Mutations in a nanobody modelled against ComFB

The target was the late competence development protein ComFB, or possibly one domain of it: MVTLKNYMEEVVFNLIDSVLNDIDMCKCELCIKDIAALALNSLPPKYIVSEKGELYSKVNSLRSQFEVDVISAITKAAVLVKKTPRHK

The starting binder was a nanobody of 118 residues: QVQLQESGGGLVQPGGSLRLSCAASGSTSSIIEMGWYRQVPGKERELVATIAISGYKLFADSARGRFTISRGNAKNTVYLQMNNLKPEDTAVYYCWSDSADSYGDGTWGQGTQVTVSS

Co-folded model of the target and the binder:
Amino acid sequence: MVTLKNYMEEVVFNLIDSVLNDIDMCKCELCIKDIAALALNSLPPKYIVSEKGELYSKVNSLRSQFEVDVISAITKAAVLVKKTPRHK
Amino acid sequence: QVQLQESGGGLVQPGGSLRLSCAASGSTSSIIEMGWYRQVPGKERELVATIAISGYKLFADSARGRFTISRGNAKNTVYLQMNNLKPEDTAVYYCWSDSADSYGDGTWGQGTQVTVSS
């Protein structure tokens, strides 16, 4: 059994709480997911194929520049969501 | 429309220290991240350290434990404190910034030379 997934989702969700920690904004589930969606849509996808949960390419996909790009995408998305939150 | 000005580079002996400064001017209120990259001739520019407006800091493995990054009180100045410098740290160090309303790779300073040699 092989699975196809976008590893960028894992990267974004692993970093989002740390990146947003000291930003003064709403951190409800809707706002967090809006931020994640905007960030993911602005980042190149990293599709990987895994076999029964093997992690062959996961560990090697993070480079320092790659992580800077993810942090920037999350931060830019947070600025947008802070200005126009969708909750009432 | 952000301009970056580096200072603090120079010649230092192995084991020594330098403090790099970068002052941003222009449209600084939209800056979301600042940091430092370096480039050795013939190689690609590489990350050294960044700091986001959230306070989140990122270091390259080569810098971790020896370098620190901070922002000035006005939040448009970034400092890189480099300790225990080694000859392999010799490079041109570039200040970098990114803004919430920017498209592309952000803004670069002109660079400051750091030379570590006995």
């Amino acid at each position: 059994m092989v699975t196809l997934k976008n590893y960028m989702e894992e990267v974004v969700f692993n970093l989002i709480d740390s990146v947003l920690n000291d930003i003064d904004m709403c951190k409800c589930e809707l706002c967090i997911k809006d931020i994640a969606a905007l960030a993911l849509n602005s980042l190149p996808p990293k599709y990987i194929v895994s076999e029964k949960g093997e992690l062959y390419s996961k560990v090697n996909s993070l480079r320092s520049q790659f992580e800077v790009d993810v942090i920037s995408a999350i931060t830019k998305a947070a600025v947008l969501v802070k200005k126009t939150p969708r909750h009432k | 429309q952000v301009q970056l000005q580096e200072s603090g580079g120079g010649l230092v002996q192995p084991g020594g220290s330098l403090r790099l400064s970068c002052a941003a001017s222009g449209s600084t209120s939209s800056i979301i991240e600042m940091g430092w990259y370096r480039q050795v001739p013939g190689k690609e520019r590489e990350l050294v350290a960044t700091i986001a407006i959230s306070g989140y800091k990122l270091f390259a493995d080569s810098a971790r434990g020896r370098f620190t990054i901070s922002r000035g009180n006005a939040k448009n100045t970034v400092y890189l404190q480099m300790n225990n410098l080694k000859p392999e740290d010799t490079a041109v160090y570039y200040c970098w910034s990114d803004s919430a309303d920017s498209y592309g790779d952000g803004t670069w300073g002109q660079g400051t030379q750091v030379t570590v040699s006995s």

The site was a mostly helical surface. Target Leu15, Ser18 and Val19 lay in a helix, followed by Asp22 and Ile23 in a loop, while a helical stretch from Ser64 to Lys83 offered the nonpolar Val68, Ile71, Val79 and Leu80 among polar and charged neighbours. All three binding loops (CDRs) of the nanobody reached the site, as did its framework residues Tyr37 and Leu47. Numbering is sequential along each chain and follows no antibody scheme. All structures and binding changes described here were predicted by computation, and none was observed experimentally. Each round mutated the best design so far and was compared with it.

Round 1 changed leucine 58 to isoleucine in CDR2, and predicted binding was much stronger. Like leucine, isoleucine packed against target Glu67, Val68 and Ile71, but it also reached Ser64. Nearby, binder Ser54 gained contact with target Val19, Tyr56 hydrogen-bonded to target Glu67, and the Phe59 backbone hydrogen-bonded to target Ser64. Branching closer to the backbone may have seated the whole loop better. The mutation was kept.

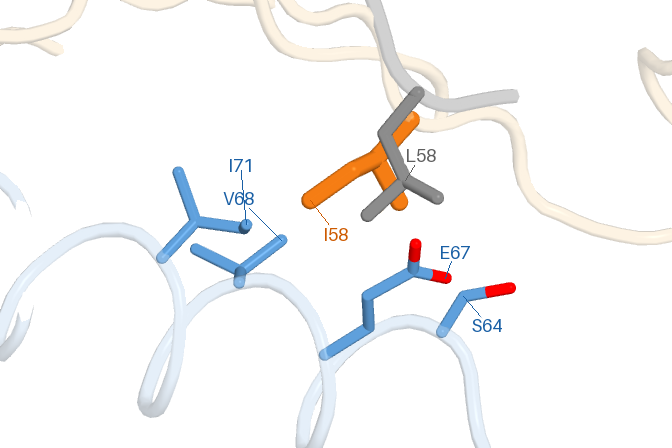
Leucine 58 to isoleucine beside target Ser64, Glu67, Val68 and Ile71, with the old side chain gray, the new one orange and target residues blue. In every panel, a dashed line is a polar contact in that particular model; the text goes by what most predictions agree on, which may be fewer bonds.

Round 2 combined threonine 50 to isoleucine in CDR2 with aspartate 98 to phenylalanine and serine 102 to asparagine in CDR3. The predicted effect was strongly negative. Thr50 had touched target Val68, Asp98 had bonded to Ser72 and Lys76, and the Ser102 backbone had hydrogen-bonded to Lys76. The variant could not be placed reliably, so its contacts were unknown, and it was dropped.

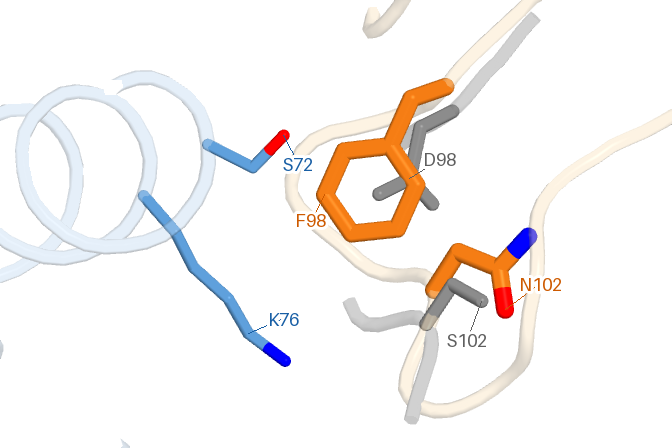
Aspartate 98 to phenylalanine and serine 102 to asparagine, with target Ser72 and Lys76.

Round 3 changed serine 99 to glutamate, alanine 100 to leucine and tyrosine 103 to arginine, all in CDR3, and gave stronger predicted binding. Alanine had reached only target Val79, whereas leucine also packed against Lys76 and Leu80. Position 99 still only grazed Lys76, position 103 made no lasting contact, and binder Ile32 picked up target Ser72. Greater nonpolar coverage by Leu100 was a plausible cause, though not isolated. All three mutations were carried forward.

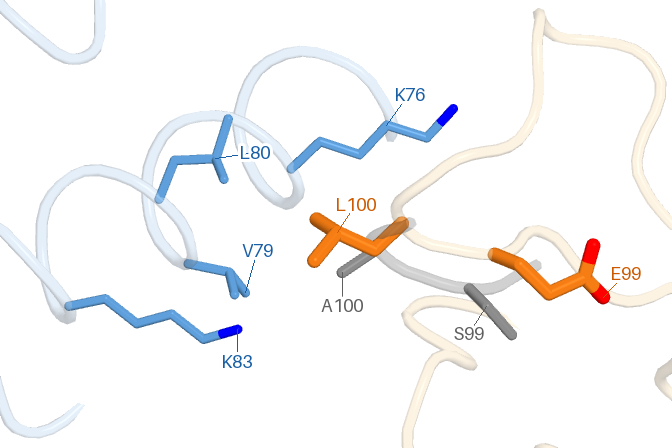
Alanine 100 to leucine and serine 99 to glutamate, with target Lys76, Val79, Leu80 and Lys83.

Round 4 brought isoleucine 32 to tyrosine in CDR1, glycine 55 to asparagine in CDR2 and aspartate 98 to leucine in CDR3. The predicted effect was positive. Tyrosine covered the same target residues as isoleucine, Ser72, Thr75 and Lys76, and Asn55 brushed Asp22. Leu98 gave up the hydrogen bond to target Ser72 and the salt bridge to Lys76, but binder Glu33 now bonded to Ser72 instead. Binder Trp96 and Ser102 lost their holds on target Val68 and Lys76, respectively. The contacts did not readily explain the gain. All three mutations were retained.

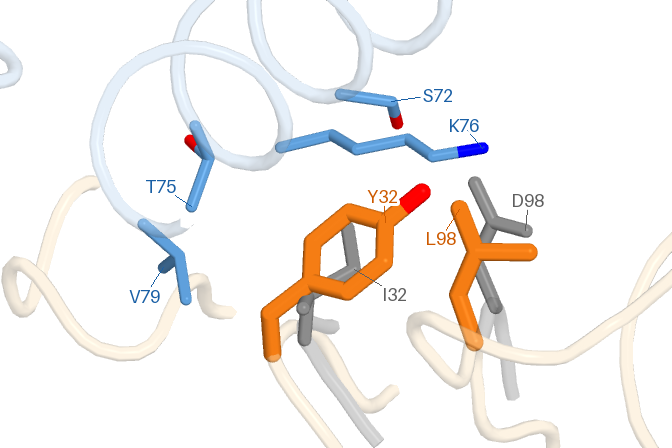
Isoleucine 32 to tyrosine and aspartate 98 to leucine, with target Ser72, Thr75, Lys76 and Val79.

In round 5, isoleucine 53 to valine, serine 54 to leucine and isoleucine 58 to leucine made predicted binding far weaker. These CDR2 positions had rested on target Thr75, on Val19 and Ile23, and on the patch around Val68, respectively. No dependable pose emerged. Leucine may have been too bulky at 54, but the variant also undid the gain of round 1. It was discarded.

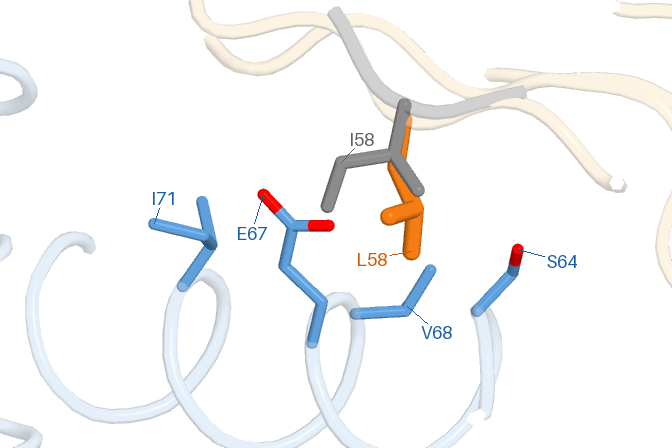
Isoleucine 58 to leucine, laid onto the earlier pose, with target Ser64, Glu67, Val68 and Ile71.

Round 6 tried tyrosine 32 to arginine, serine 54 to proline and tyrosine 56 to phenylalanine, with a large negative predicted effect. The variant's placement was uncertain. Phenylalanine lacks the hydroxyl with which Tyr56 could bond to target Glu67, proline restricts the backbone, and arginine would bring positive charge near target Lys76. Any of these could have contributed, and none was kept.

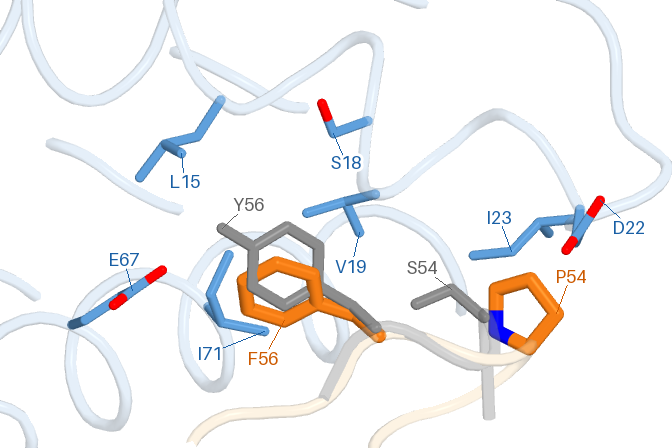
Tyrosine 56 to phenylalanine and serine 54 to proline, overlaid on the earlier pose, with target Ser18, Val19, Ile23, Glu67 and Ile71.

Round 7 paired tyrosine 32 to arginine with serine 54 to tyrosine and isoleucine 58 to arginine. Predicted binding was much weaker, with no trustworthy pose, and the variant was set aside. Ile58 had lain against target Val68 and Ile71, where burying a charge would probably be costly.

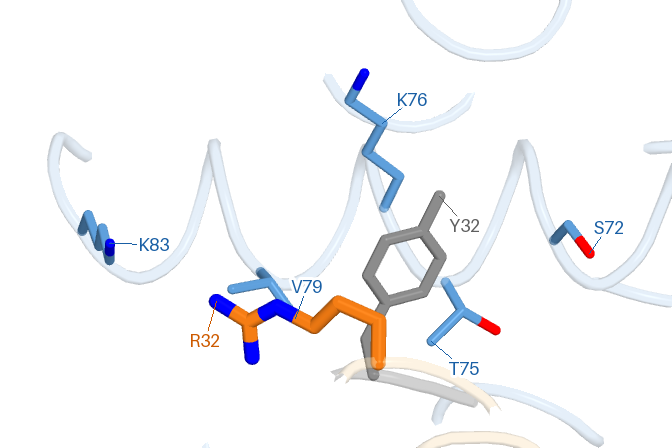
Tyrosine 32 to arginine, laid onto the earlier pose, with target Ser72, Thr75, Lys76, Val79 and Lys83.

For round 8, glutamate 33 to valine in CDR1, threonine 50 to aspartate and isoleucine 58 to valine, the predicted effect was sharply negative. No binding geometry could be settled. Val33 could not replace the side-chain hydrogen bond to target Ser72, while the other mutations would put a charge and a shorter side chain against target Val68. All were rejected.

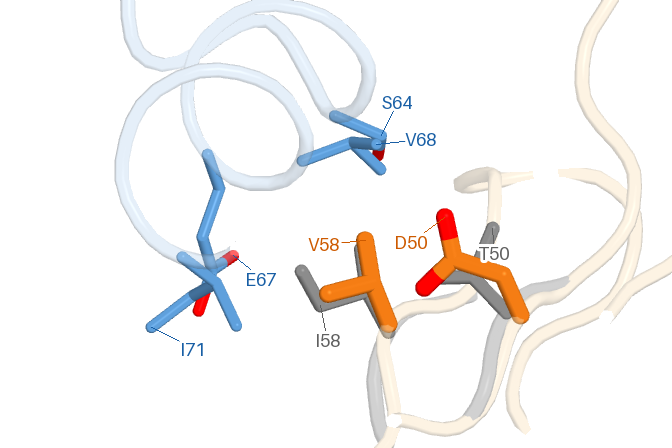
Isoleucine 58 to valine and threonine 50 to aspartate, overlaid on the earlier pose, with target Ser64, Glu67, Val68 and Ile71.

Round 9 changed isoleucine 53 to serine, tyrosine 56 to arginine and isoleucine 58 to proline, and predicted binding weakened greatly. The original side chains had together covered target Ser18, Val68, Ile71 and Thr75. Losing so much of CDR2's packing surface may explain why no reliable complex was found. The best design so far was unchanged.

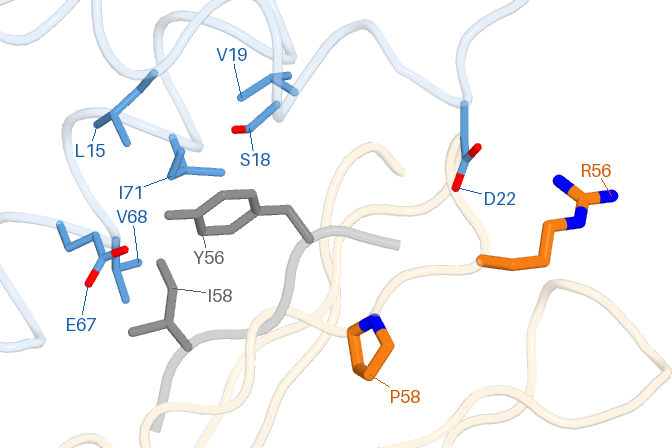
Tyrosine 56 to arginine and isoleucine 58 to proline, laid onto the earlier pose, with target Ser18, Glu67, Val68 and Ile71.

Round 10 introduced serine 54 to arginine, tyrosine 56 to histidine and, in CDR3, tryptophan 96 to tyrosine. Binding was predicted to be far weaker, and the mutations were dropped. The new pose was unresolved. Trp96 had only skimmed target Val68 and Ser72, so the more closely engaged CDR2 positions were the likelier causes.

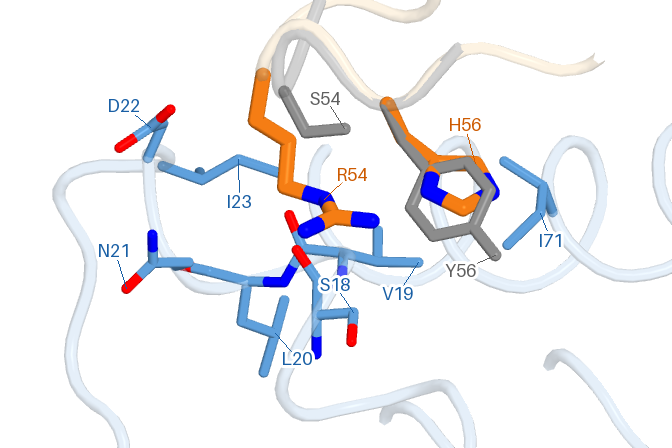
Tyrosine 56 to histidine and serine 54 to arginine, overlaid on the earlier pose, with target Ser18, Val19, Asp22, Ile23 and Ile71.

Round 11 tested glutamate 33 to glycine, serine 54 to glycine and tyrosine 56 to phenylalanine. The predicted effect was negative. Gly33 lost target Ser72, and Gly54 only grazed Asp22 and Ile23. Phe56 kept target Ser18 and Ile71 and added Val19, but made no bond to Glu67. Binder Trp96 regained target Val68, while Ile53 left Thr75 and the Phe59 backbone bond disappeared. The lost hydrogen bonds probably mattered, and the variant was not kept.

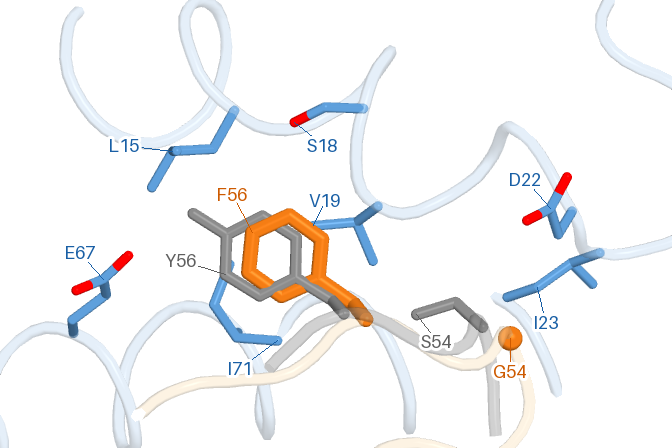
Tyrosine 56 to phenylalanine and serine 54 to glycine, with target Ser18, Val19, Asp22, Ile23, Glu67 and Ile71.

Round 12 changed only serine 54 to arginine, which gave much weaker predicted binding. Serine had fitted against target Val19 and Ile23, whereas the arginine variant had no credible pose. This discarded mutation was thus damaging by itself. Despite the acidic target Asp22 nearby, the spot seemed unable to accommodate a long, charged side chain.

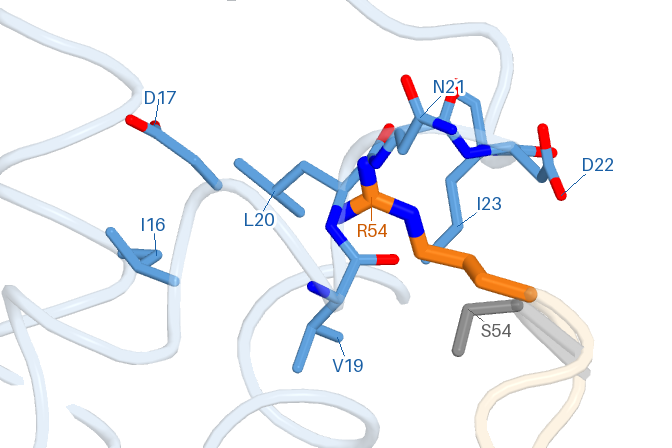
Serine 54 to arginine, laid onto the earlier pose, with target Val19, Asp22, Ile23 and their neighbours.

In round 13, glutamate 33 to aspartate, threonine 50 to isoleucine and serine 54 to lysine had a strongly negative predicted effect and were rejected. The complex could not be modelled with confidence. Lysine probably shared arginine's difficulty beside target Val19 and Ile23, and the shorter Asp33 may have fallen short of target Ser72.

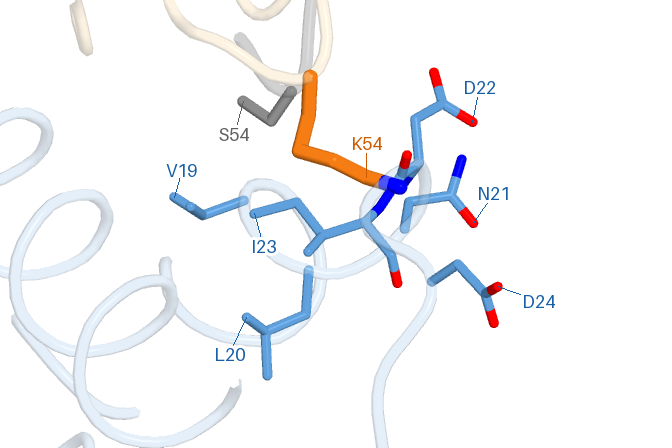
Serine 54 to lysine, overlaid on the earlier pose, with target Val19, Asp22, Ile23 and Asp24.

Round 14 combined tyrosine 32 to threonine, threonine 50 to leucine and serine 54 to arginine. Predicted binding was again far weaker, without a reliable pose, and nothing was carried forward. Because Arg54 alone had done the same, little could be learned about shrinking the side chain over target Thr75 or enlarging the one on Val68.

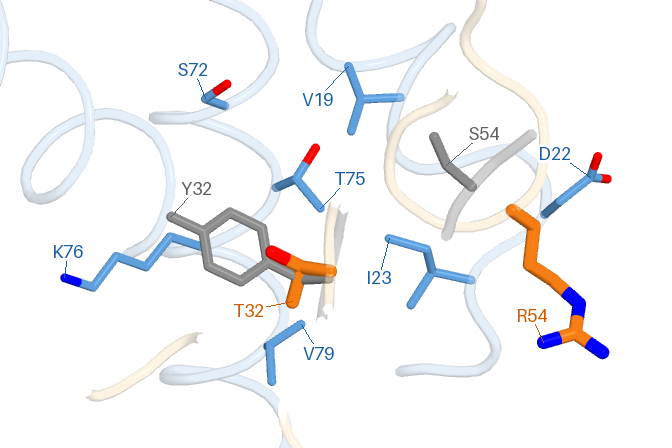
Serine 54 to arginine and tyrosine 32 to threonine, laid onto the earlier pose, with target Val19, Ile23, Ser72, Thr75 and Lys76.

Round 15 made tyrosine 32 to methionine, glutamate 33 to glutamine and isoleucine 58 to phenylalanine, and the predicted effect was large and negative. Met32 traded target Ser72 for Val79, Gln33 preserved the bond to Ser72, and Leu98 gained Lys76. Phe58 covered isoleucine's patch plus target Ser64, yet the contacts that binder Ser54, Tyr56 and Phe59 had gained in round 1 vanished. The larger ring may have unseated CDR2. The variant was dropped.

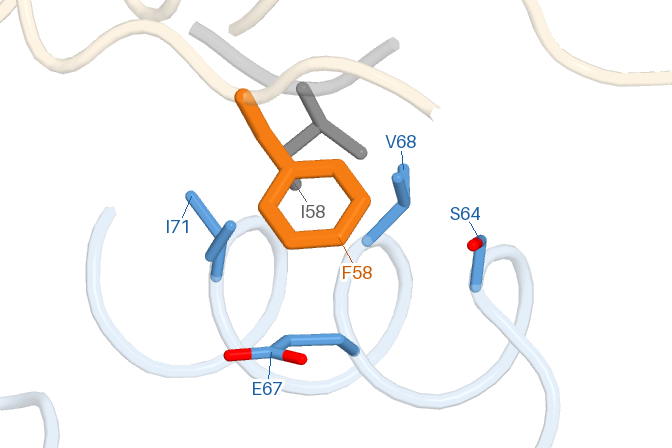
Isoleucine 58 to phenylalanine, with target Ser64, Glu67, Val68 and Ile71.

Round 16, with tyrosine 32 to valine, isoleucine 58 to leucine and leucine 98 to aspartate, gave weaker predicted binding. Asp98 recovered its bonds to target Ser72 and Lys76, and binder Trp96 and Glu99 gained contacts. However, Val32 lost target Ser72, and Glu33 shifted its bond to that residue's backbone. Leu58 touched the same residues as isoleucine, but binder Ser54 left target Val19. Restoring the salt bridge evidently did not offset the other changes, and none was adopted.

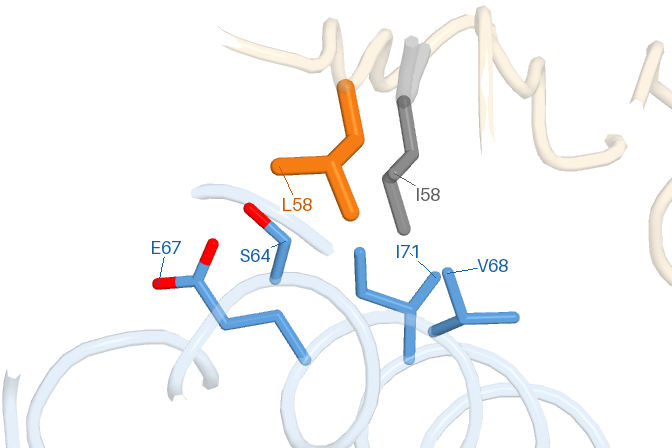
Isoleucine 58 to leucine, with target Ser64, Glu67, Val68 and Ile71.

Round 17 changed tyrosine 32 to phenylalanine, serine 54 to glycine and leucine 100 to proline. The predicted effect was negative. Phe32 lost target Ser72, although Leu98 now packed there. Gly54 slipped from target Val19, and Pro100 left Val79 and scarcely met Lys76. Thinner packing at both ends of the site was a plausible cause, and the variant was set aside.

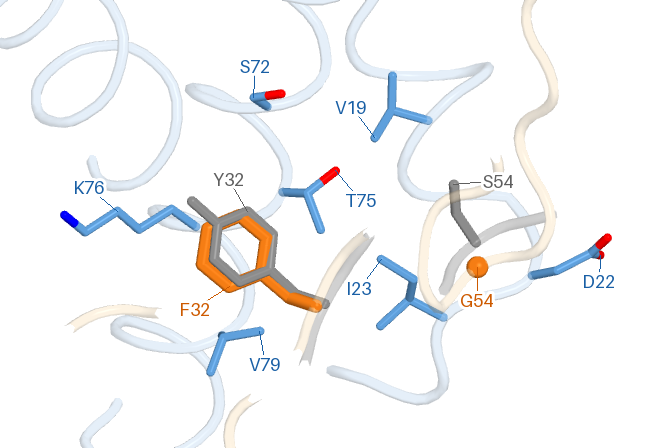
Tyrosine 32 to phenylalanine and serine 54 to glycine, with target Val19, Ile23, Ser72, Thr75 and Lys76.

Round 18 made the single mutation threonine 50 to tyrosine, and predicted binding was much weaker. Tyrosine kept target Val68 and added Ile71, but binder Tyr32 lost target Ser72. A bulky ring in the middle of the interface may have disturbed the surrounding fit despite touching more of the target. It was not retained.

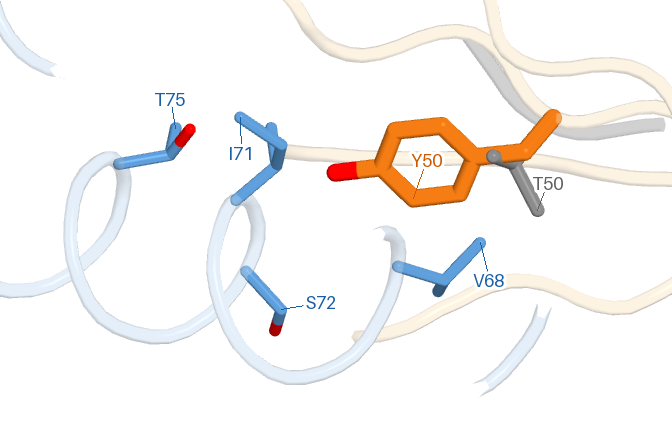
Threonine 50 to tyrosine, with target Val68, Ile71, Ser72 and Thr75.

The best design overall came from round 4 and carried Tyr32, Asn55, Ile58, Leu98, Glu99, Leu100 and Arg103. Its predicted binding was far stronger than that of the starting nanobody, although its interface was modelled with only moderate confidence. Its sequence was: QVQLQESGGGLVQPGGSLRLSCAASGSTSSIYEMGWYRQVPGKERELVATIAISNYKIFADSARGRFTISRGNAKNTVYLQMNNLKPEDTAVYYCWSLELDSRGDGTWGQGTQVTVSS

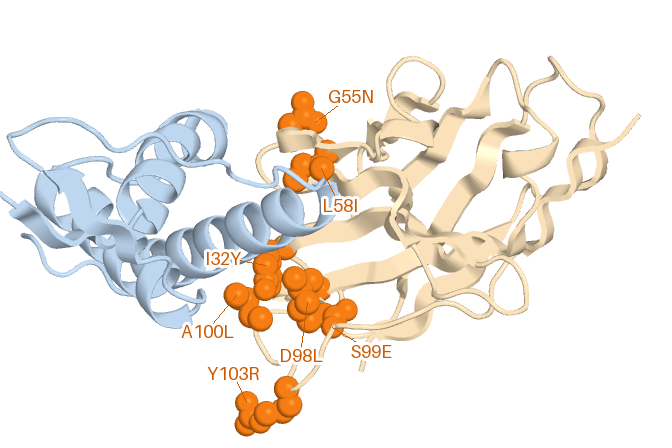
The final complex, with the target pale blue, the binder pale orange and side chains that differ from the start as orange spheres.

Overall, the predictions favored a closely fitted CDR2 over target Val68 and Ile71. The clearest preferences, each from a single mutation, were isoleucine over leucine at binder position 58, threonine over tyrosine at 50, and serine over arginine at 54. Combined mutations gave less certain support for Ile53 on target Thr75, Tyr56 bonding to Glu67, Tyr32 over Ser72 to Lys76, a hydrogen-bonding residue at 33 for Ser72, and a nonpolar Leu100 on Val79. Framework Tyr37 and Leu47 held target Gln65, Ser64 and Val68 but were never varied, and the salt bridge from position 98 appeared dispensable. The predictions argued against bulk at 50 and 54, glycine at 54, and charged or aromatic residues at 58, and they favored preserving the fit of the loops over simply adding contacts.